# A nanobody against a short chain dehydrogenase from Flavobacteriaceae

## The starting interface

The target was a short chain dehydrogenase from Flavobacteriaceae, and the sequence used may be only one domain of it. Enzymes of this family are oxidoreductases that use NAD(H) or NADP(H).

Target sequence: MNFNNKVIWITGASSGIGKALVASLAKQNCQLIISSRRLTDLETVKNAQPNPENIACVPFDLADYNNMLPIVESAIGRFGTIDILINNGGIS

The binder was a nanobody of 125 residues, numbered here sequentially along the chain.

Starting design: DVQLVESGGGLVNPGGSLRLSCAASGRTFSSAAMGWFRQAPGKEREFVVAILDNGITIDAVSLEGRFTISRDNAKNTVYLQINSLRPEDTAVYYCASSTTDDILGLAYEDEYDYWGQGTLVTVSS

Modelled complex:
Amino acid sequence: MNFNNKVIWITGASSGIGKALVASLAKQNCQLIISSRRLTDLETVKNAQPNPENIACVPFDLADYNNMLPIVESAIGRFGTIDILINNGGIS
Amino acid sequence: DVQLVESGGGLVNPGGSLRLSCAASGRTFSSAAMGWFRQAPGKEREFVVAILDNGITIDAVSLEGRFTISRDNAKNTVYLQINSLRPEDTAVYYCASSTTDDILGLAYEDEYDYWGQGTLVTVSS
């Protein structure tokens, strides 16, 4: 299985299973959008990867789910598309 | 060893909503990943959404968030809520299960070991 040339959005990305998914996918030729509540936690995860230029941080608070359109537009704007959402952090 | 039976399909008007159910029998439902696929007339089967035993979901973003998967392990049942139905959503919807621990592979049908017979959803044009 590979995700070459895909743009993948991962929520809950700064710890646990989400962080492990980022590390696994960062080894592939794909682009990642990673989200959690705190930008600094996301930056730590991104900068630990071998190709951090392929990772964009889009922080947001899950309590703000009713105002998701600007967040989705910001995420799309990072790499122009989103092909897959891995929802570890609870977006609906 | 796992049998999957979909239900809840039918004829619906555009803009409507429908909830599909997939009843599983077998001993491993609570640990299985469950997925929904669909096949429109004349097209290849395509991935819709999947849910792992721990609640992580994997979604095809091209479906614009109109499809929501949930699971009820006490009833051995997985659900697909379909909102804002469009004529292009007309398809046979298939439930599938996998014992893989490869979260990233669940978007691909070859990772699923067991399949239901499908339920037809028709959205009038």

Every structure and every outcome described here was computed, and none was measured in a laboratory.

In the starting model the nanobody lay across two neighbouring surfaces of the target. CDR2 ran beside the target strand I84 to N87, where the backbones of binder T57 and D59 hydrogen-bonded with the backbones of target N87 and L85. Binder I56 touched target I17 and N88, and framework residue V61 covered I82 to L85. CDR3 met the target's helices and its N-terminus. Binder I103 lay against L21, and L104 filled a greasy patch formed by F3, L21 and L25. Binder Y108 rested on M1 and F3 while its side chain hydrogen-bonded to the backbone of N2, and E111 lay against M1.

## CDR2 beside the target strand

Round 1 tested a single mutation. Introduced into the working design, T57S was predicted to produce a gain in binding to the target, and it was carried forward. The backbone hydrogen bond with target N87 was the same before and after. Around it, binder F47 came into contact with M1, and I58 with F3 and I84, while V61 kept only D83 of its four neighbours. Serine is slightly smaller than threonine, which may have let CDR2 settle differently, but the mixed contacts do not settle the cause.

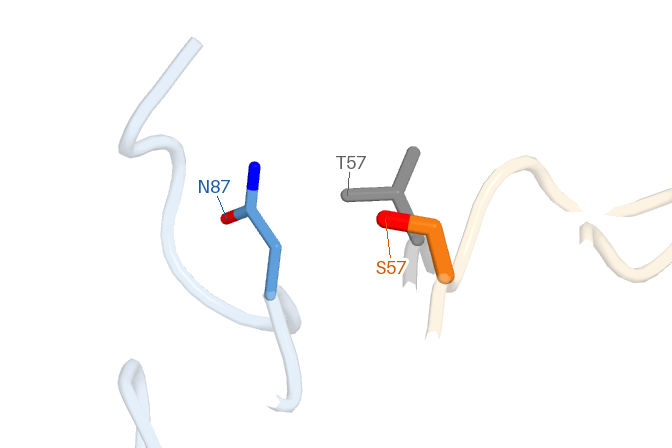
T57S in CDR2, with the old side chain in gray, the new one in orange and target residue N87 in blue. Dashes in these pictures mark polar contacts in a single prediction; the text counts only contacts that most of the models share.

Round 2 joined a CDR2 mutation to one in CDR3. Binding was evaluated for I56M + Y108F, which was predicted to help, so both mutations entered the working design. M56 kept the old contacts with target I17 and N88 and added I86. F108 stayed against M1, N2 and F3. V61 regained I82 and formed a backbone hydrogen bond with D83, whereas F47 and A60 left M1 and I58 left F3. Methionine's longer, flexible side chain probably helped it reach I86, though the pair was not separated.

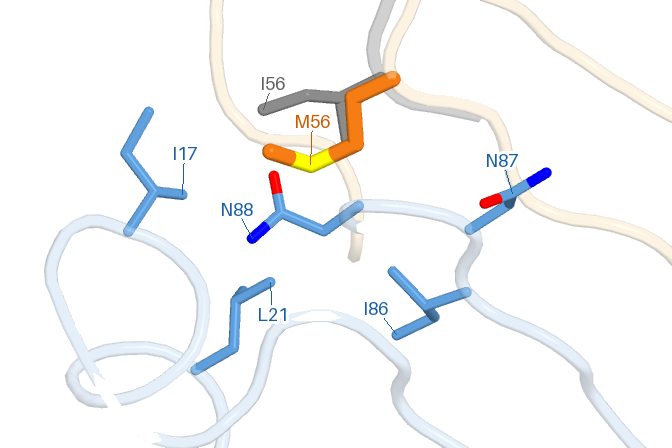
I56M in CDR2, with target residues I17, L21, I86, N87 and N88.

## The strand and the helix patch

Round 3 changed I58, L104 and E111. The affinity conferred by I58T + L104Y + E111L was predicted to trail that of the working design by a wide margin, and the set was dropped. Beforehand, I58 covered target I84 and I86, L104 filled the patch of F3, L21 and L25, and E111 made only marginal contact with M1. The new complex could not be modelled reliably, so its contacts cannot be read. Threonine is smaller and more polar than isoleucine, and tyrosine is bulkier and more polar than leucine; either could have disturbed these hydrophobic sites.

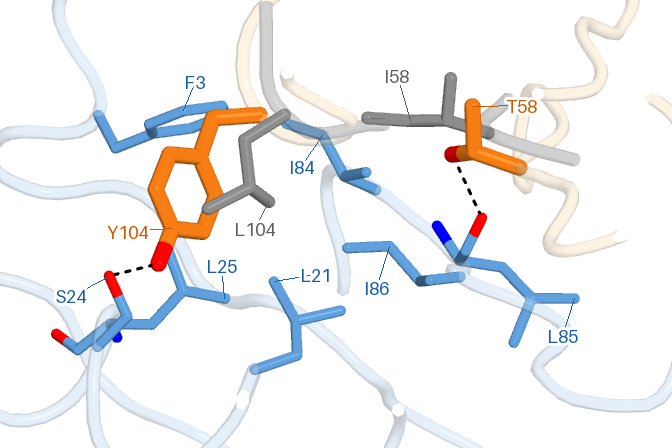
L104Y and I58T, with target residues F3, L21, S24, L25, I84, L85 and I86.

Round 4 compared S57N + L104I + E111S vs. the working design: much weaker, by prediction, and not retained. N57 preserved the backbone hydrogen bond with target N87, and I104 still touched F3, L21 and L25. S111 lost E111's slight contact with M1, and I58 moved off I84. These small changes hardly account for so large a loss. Isoleucine has leucine's size but a different branching, so a poorer fit in the patch is one possibility.

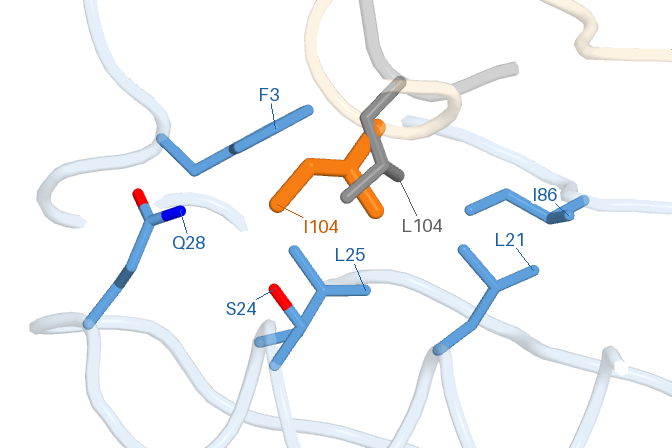
L104I in CDR3, with target residues F3, L21, S24, L25, Q28 and I86.

Round 5 returned to the same part of CDR3. The L104N + E111P variant's predicted affinity for the target decreased sharply, and the working design stood. L104 had been buried against F3, L21 and L25, while E111 had little to lose at M1. No trustworthy placement emerged for either replacement. Asparagine's polar side chain is poorly suited to a greasy patch, which may explain much of the drop, although proline's rigidity could also have mattered.

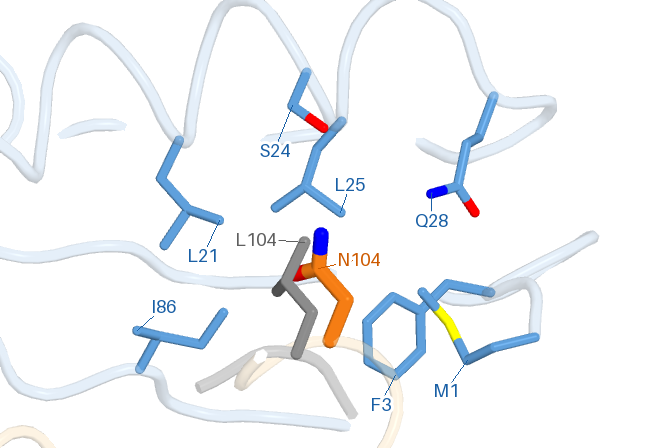
L104N in CDR3, with target residues M1, F3, L21, S24, L25, Q28 and I86.

Round 6 altered two neighbouring CDR3 residues. Introduced into the working design, I103K + L104I was predicted to produce a large loss in binding to the target, and neither mutation was kept. I103 had lain against target L21 and I86, beside L104 in its patch. The variant's pose was too uncertain to show what replaced those contacts. Putting lysine's positive charge against two hydrophobic residues was probably costly, but the accompanying L104I prevents a clean assignment.

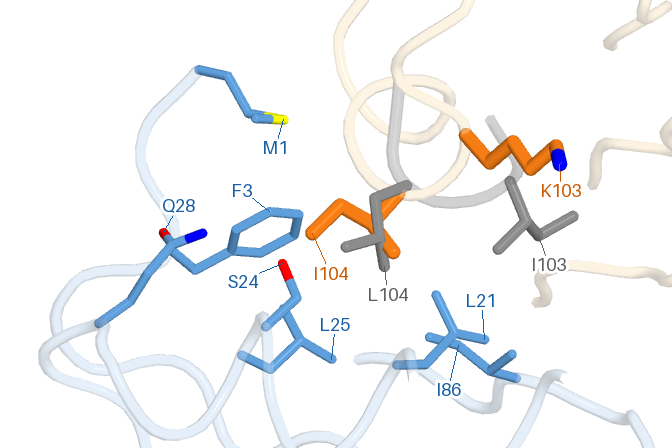
L104I and I103K, with target residues M1, F3, L21, S24, L25, Q28 and I86.

Round 7 replaced three hydrophobic CDR3 residues. Binding was evaluated for I103L + L104P + F108M, which was predicted to hurt it severely, and the working design was unchanged. The original side chains covered target L21 and I86 from position 103, F3, L21 and L25 from position 104, and M1, N2 and F3 from position 108. None of the new contacts could be placed with confidence. Proline is smaller than leucine and stiffens the backbone, so it may have upset the loop, while methionine gave up the aromatic ring at 108.

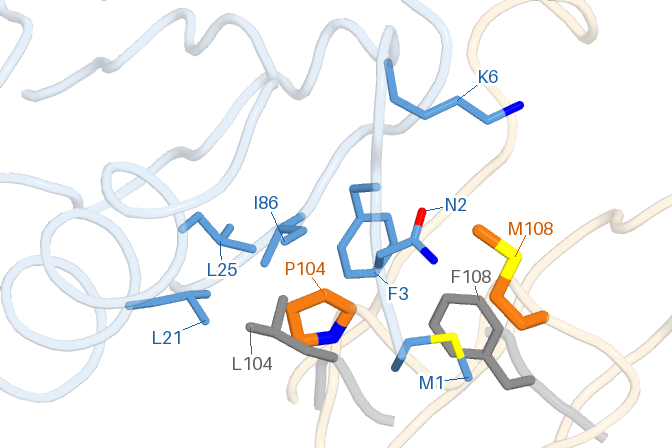
L104P and F108M, with target residues M1, N2, F3, K6, L21, L25 and I86.

## CDR2 and the CDR3 residues near M1

Round 8 put threonine back at 57 and changed two CDR3 positions. The affinity conferred by S57T + G105E + E111G was predicted to exceed that of the working design, and all three mutations were carried forward. T57 kept the backbone hydrogen bond with target N87. E105 made fuller contact with M1 than G105 had, D110 also moved against M1, and G111 touched it as lightly as E111 had. I58 lost I84. The added coverage of M1 may have contributed, but no single mutation can be credited.

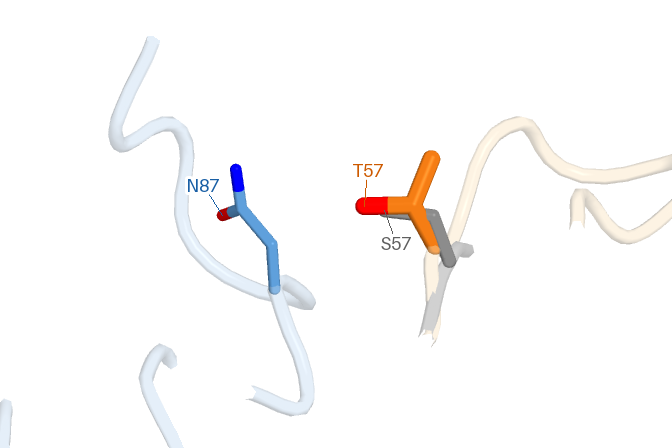
S57T in CDR2, with target residue N87.

Round 9 compared I58V + D59Y + D110V vs. the working design: weaker, by prediction, and set aside. V58 still touched target I86, Y59 kept the backbone hydrogen bond with L85, and V110 remained against M1. The one recorded loss was M56's contact with I86. Valine is smaller than isoleucine and may have filled the space beside the strand less well, though the contacts alone give only a thin explanation.

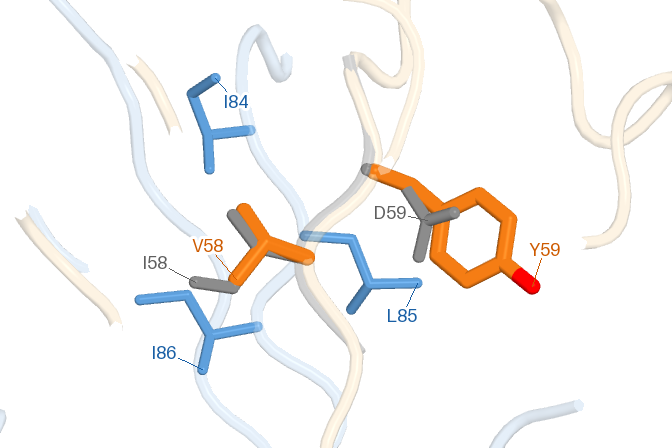
I58V and D59Y in CDR2, with target residues I84, L85 and I86.

## The helix patch and the N-terminus

Round 10 tested position 104 by itself. The L104V variant's predicted affinity for the target decreased greatly, and L104 stayed. V104 kept F3 and gained N2, but lost both L21 and L25 on the target's helix, and I58 also came away from I86. Because nothing else was mutated, the predicted loss belongs to this change. Valine's shorter side chain probably could not fill the patch as leucine did.

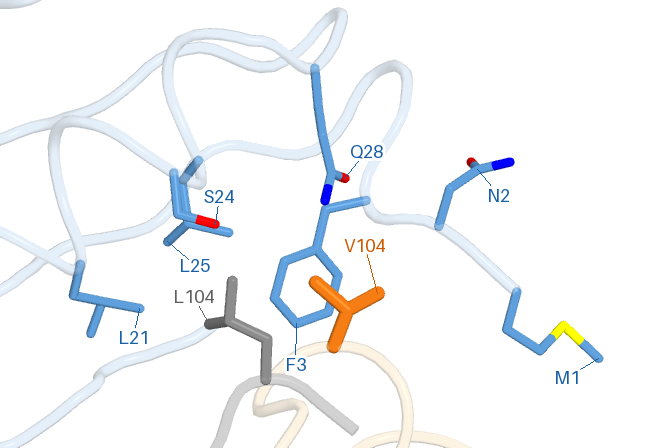
L104V in CDR3, with target residues M1, N2, F3, L21, S24, L25 and Q28.

Round 11 placed aromatic residues at three positions. Introduced into the working design, D59Y + L104F + F108Y was predicted to produce a large loss in binding to the target, and it was not carried forward. Y59 kept its backbone hydrogen bond and added side-chain contact with target L85, and F104 spread over F3, L21, S24 and L25. Y108, however, kept only M1 of its former packing while its side chain hydrogen-bonded to the backbone of N2, and I58 lost I86. More contact at two sites did not rescue the set; phenylalanine's extra bulk at 104 may have been a poor fit.

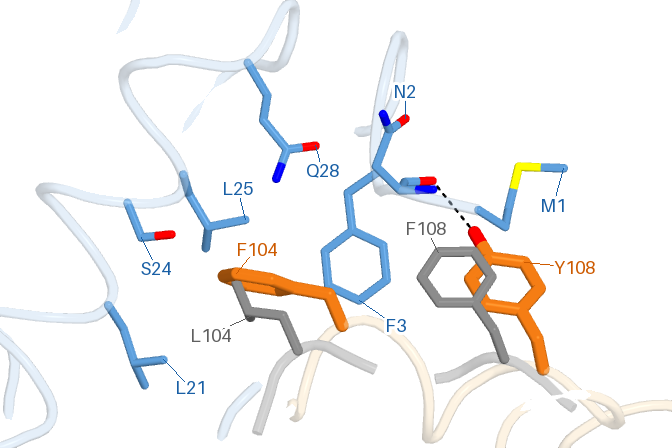
L104F and F108Y, with target residues M1, N2, F3, L21, S24, L25 and Q28.

Round 12 made one hydrophobic position in each loop more polar. Binding was evaluated for I58T + F108S, which was predicted to hurt it badly, so the working design remained. I58 had covered target I86, and F108 had covered M1, N2 and F3. The new arrangement was not modelled with confidence. Both replacements are smaller and more polar, and the likely loss of hydrophobic cover fits the result without showing which mattered more.

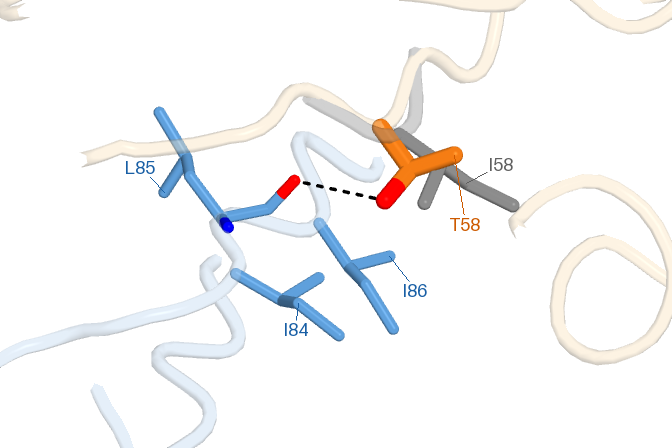
I58T in CDR2, with target residues I84, L85 and I86.

Round 13 moved to the margins of the interface. The affinity conferred by N54D + S98A + D101N was predicted to trail that of the working design by a wide margin, and none of the mutations was kept. N54 had only grazed target I17, and D54 lost even that. Positions 98 and 101 had no steady target contact before or after. The contacts do not explain a loss of this size.

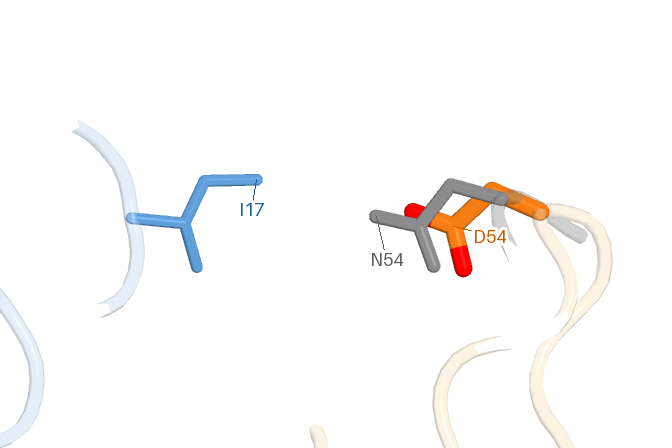
N54D in CDR2, with target residue I17.

Round 14 tested L104N alone vs. the working design: far weaker, by prediction, and L104 was retained. Leucine's contacts with target F3, L21 and L25 gave way to a hydrogen bond with Q28. I103 gained I86, but M56 lost L21 and E105 lost M1. Here the loss can be assigned to the one mutation. The new hydrogen bond evidently did not compensate in the prediction, probably because a polar side chain had replaced a greasy one.

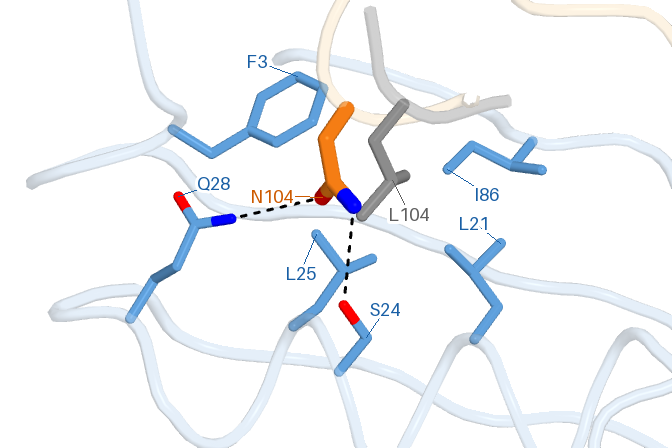
L104N in CDR3, with target residues F3, L21, S24, L25, Q28 and I86.

Round 15 changed two residues near the target's N-terminus. The F108Y + D110N variant's predicted affinity for the target decreased strongly, and the working design was kept. Y108 stayed on M1 and F3 and its side chain hydrogen-bonded to the backbone of N2, whose packing contact was lost. N110 no longer held M1, and A107 left F3. Tyrosine's added hydroxyl is polar and may have cost more than its hydrogen bond returned, but D110N clouds the reading.

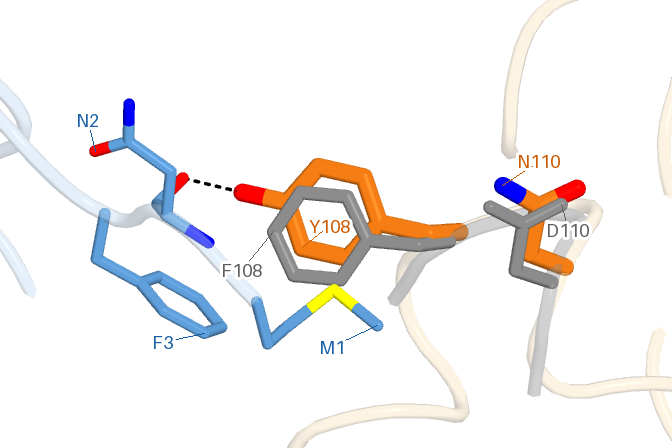
F108Y and D110N in CDR3, with target residues M1, N2 and F3.

## Position 59 and its surroundings

Round 16 combined mutations from all three CDRs. Introduced into the working design, F29S + D59T + E105A was predicted to produce a gain in binding to the target, and the set was carried forward. S29, like F29, had no steady target contact. T59 preserved the backbone hydrogen bond with target L85, A105 touched M1 only lightly where E105 had lain against it, and I58 regained I84. Threonine is uncharged and compact, which may suit a place beside hydrophobic L85, but the three mutations were not separated.

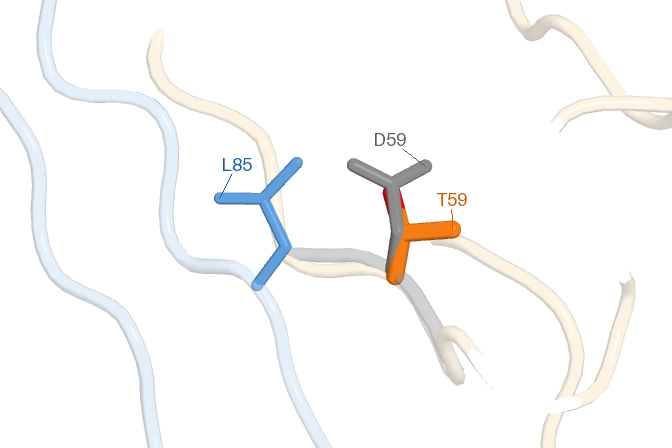
D59T in CDR2, with target residue L85.

Round 17 changed two adjacent CDR2 residues and one in CDR3. Binding was evaluated for T57L + I58T + F108L, which was predicted to hurt it severely, and the set was rejected. T57 had held target N87 through its backbone, I58 had covered I84 and I86, and F108 had covered M1, N2 and F3. The replacements had no reliable modelled position. Less hydrophobic cover from T58 and the missing aromatic ring at 108 are both plausible causes.

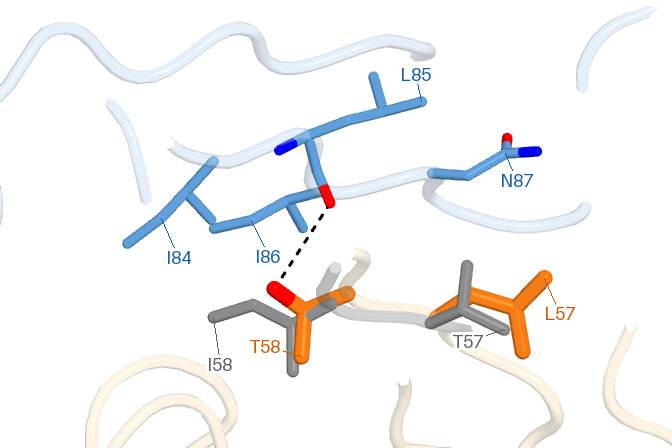
I58T and T57L in CDR2, with target residues I84, L85, I86 and N87.

Round 18 altered N54, F108 and D110. The affinity conferred by N54H + F108Y + D110E was predicted to trail that of the working design by a wide margin, and the design from round 16 stood. H54 gained firmer contact with target I17. Y108 kept M1, N2 and F3 while its side chain hydrogen-bonded to the backbone of N2, and E110 stayed on M1. Elsewhere, I58 lost I84 and L104 lost L21. Those two hydrophobic losses may have outweighed the local gains.

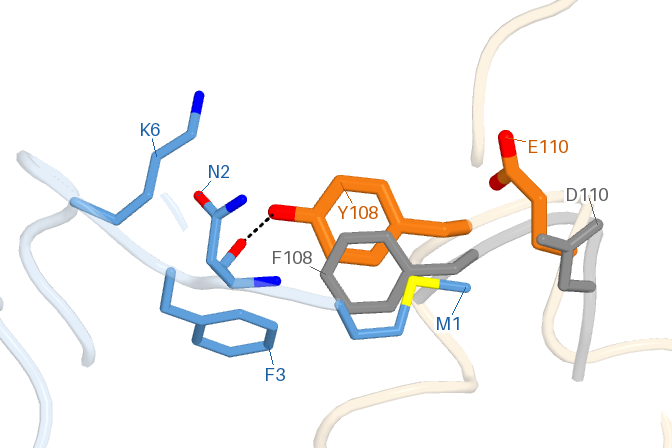
F108Y and D110E in CDR3, with target residues M1, N2, F3 and K6.

## The best design

The design from round 16 was the overall best, with predicted binding far stronger than that of the starting nanobody. It differed from the start by F29S, I56M, D59T, G105A, Y108F and E111G.

Best design: DVQLVESGGGLVNPGGSLRLSCAASGRTSSSAAMGWFRQAPGKEREFVVAILDNGMTITAVSLEGRFTISRDNAKNTVYLQINSLRPEDTAVYYCASSTTDDILALAFEDGYDYWGQGTLVTVSS

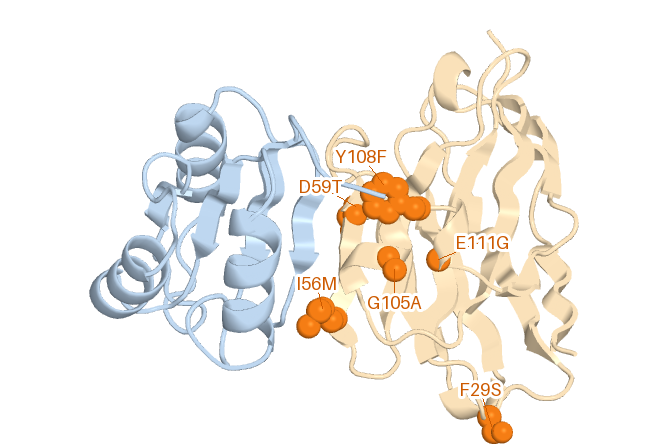
The whole final complex, with the target in pale blue, the binder in pale orange and the side chains that differ from the start as orange spheres.

## What this target wants from a binder

The predictions favored a hydrophobic CDR3 anchor above all. At binder position 104, leucine suited the patch of target F3, L21 and L25. Valine and asparagine each brought a large predicted loss on their own, and isoleucine, phenylalanine, tyrosine and proline appeared only in sets that fared much worse. Neither a new hydrogen bond nor wider contact was enough to replace leucine's fit.

Beside the target strand, isoleucine at 58 was the favored cover for I84 and I86, since every set with threonine or valine there lost ground. Methionine at 56 reached I17, L21, I86 and N88 in the best model, though its benefit was never isolated. Positions 57 and 59 held the strand through their backbones. Serine and threonine both served at 57, and compact threonine appeared in the best design at 59, while tyrosine at 59 occurred only in weaker sets.

Near the N-terminus, phenylalanine at 108 was favored against M1, N2 and F3. Tyrosine, methionine, serine and leucine all appeared there in losing sets, but always with other mutations. Isoleucine at 103 was likewise best left in place, with the same caution. Positions 105 and 111 needed no strong contact of their own. Changes at 54 and 110 are best approached warily, because the sets containing them fared worse for reasons the contacts did not resolve.

A new binder for this surface would therefore do well, by these predictions, to keep its backbone pairing with N87 and L85, place well-fitted greasy side chains over the strand and helix patch, and set an aromatic ring by the N-terminus. It should avoid polar or poorly shaped replacements at the central hydrophobic positions, even when they offer a new hydrogen bond.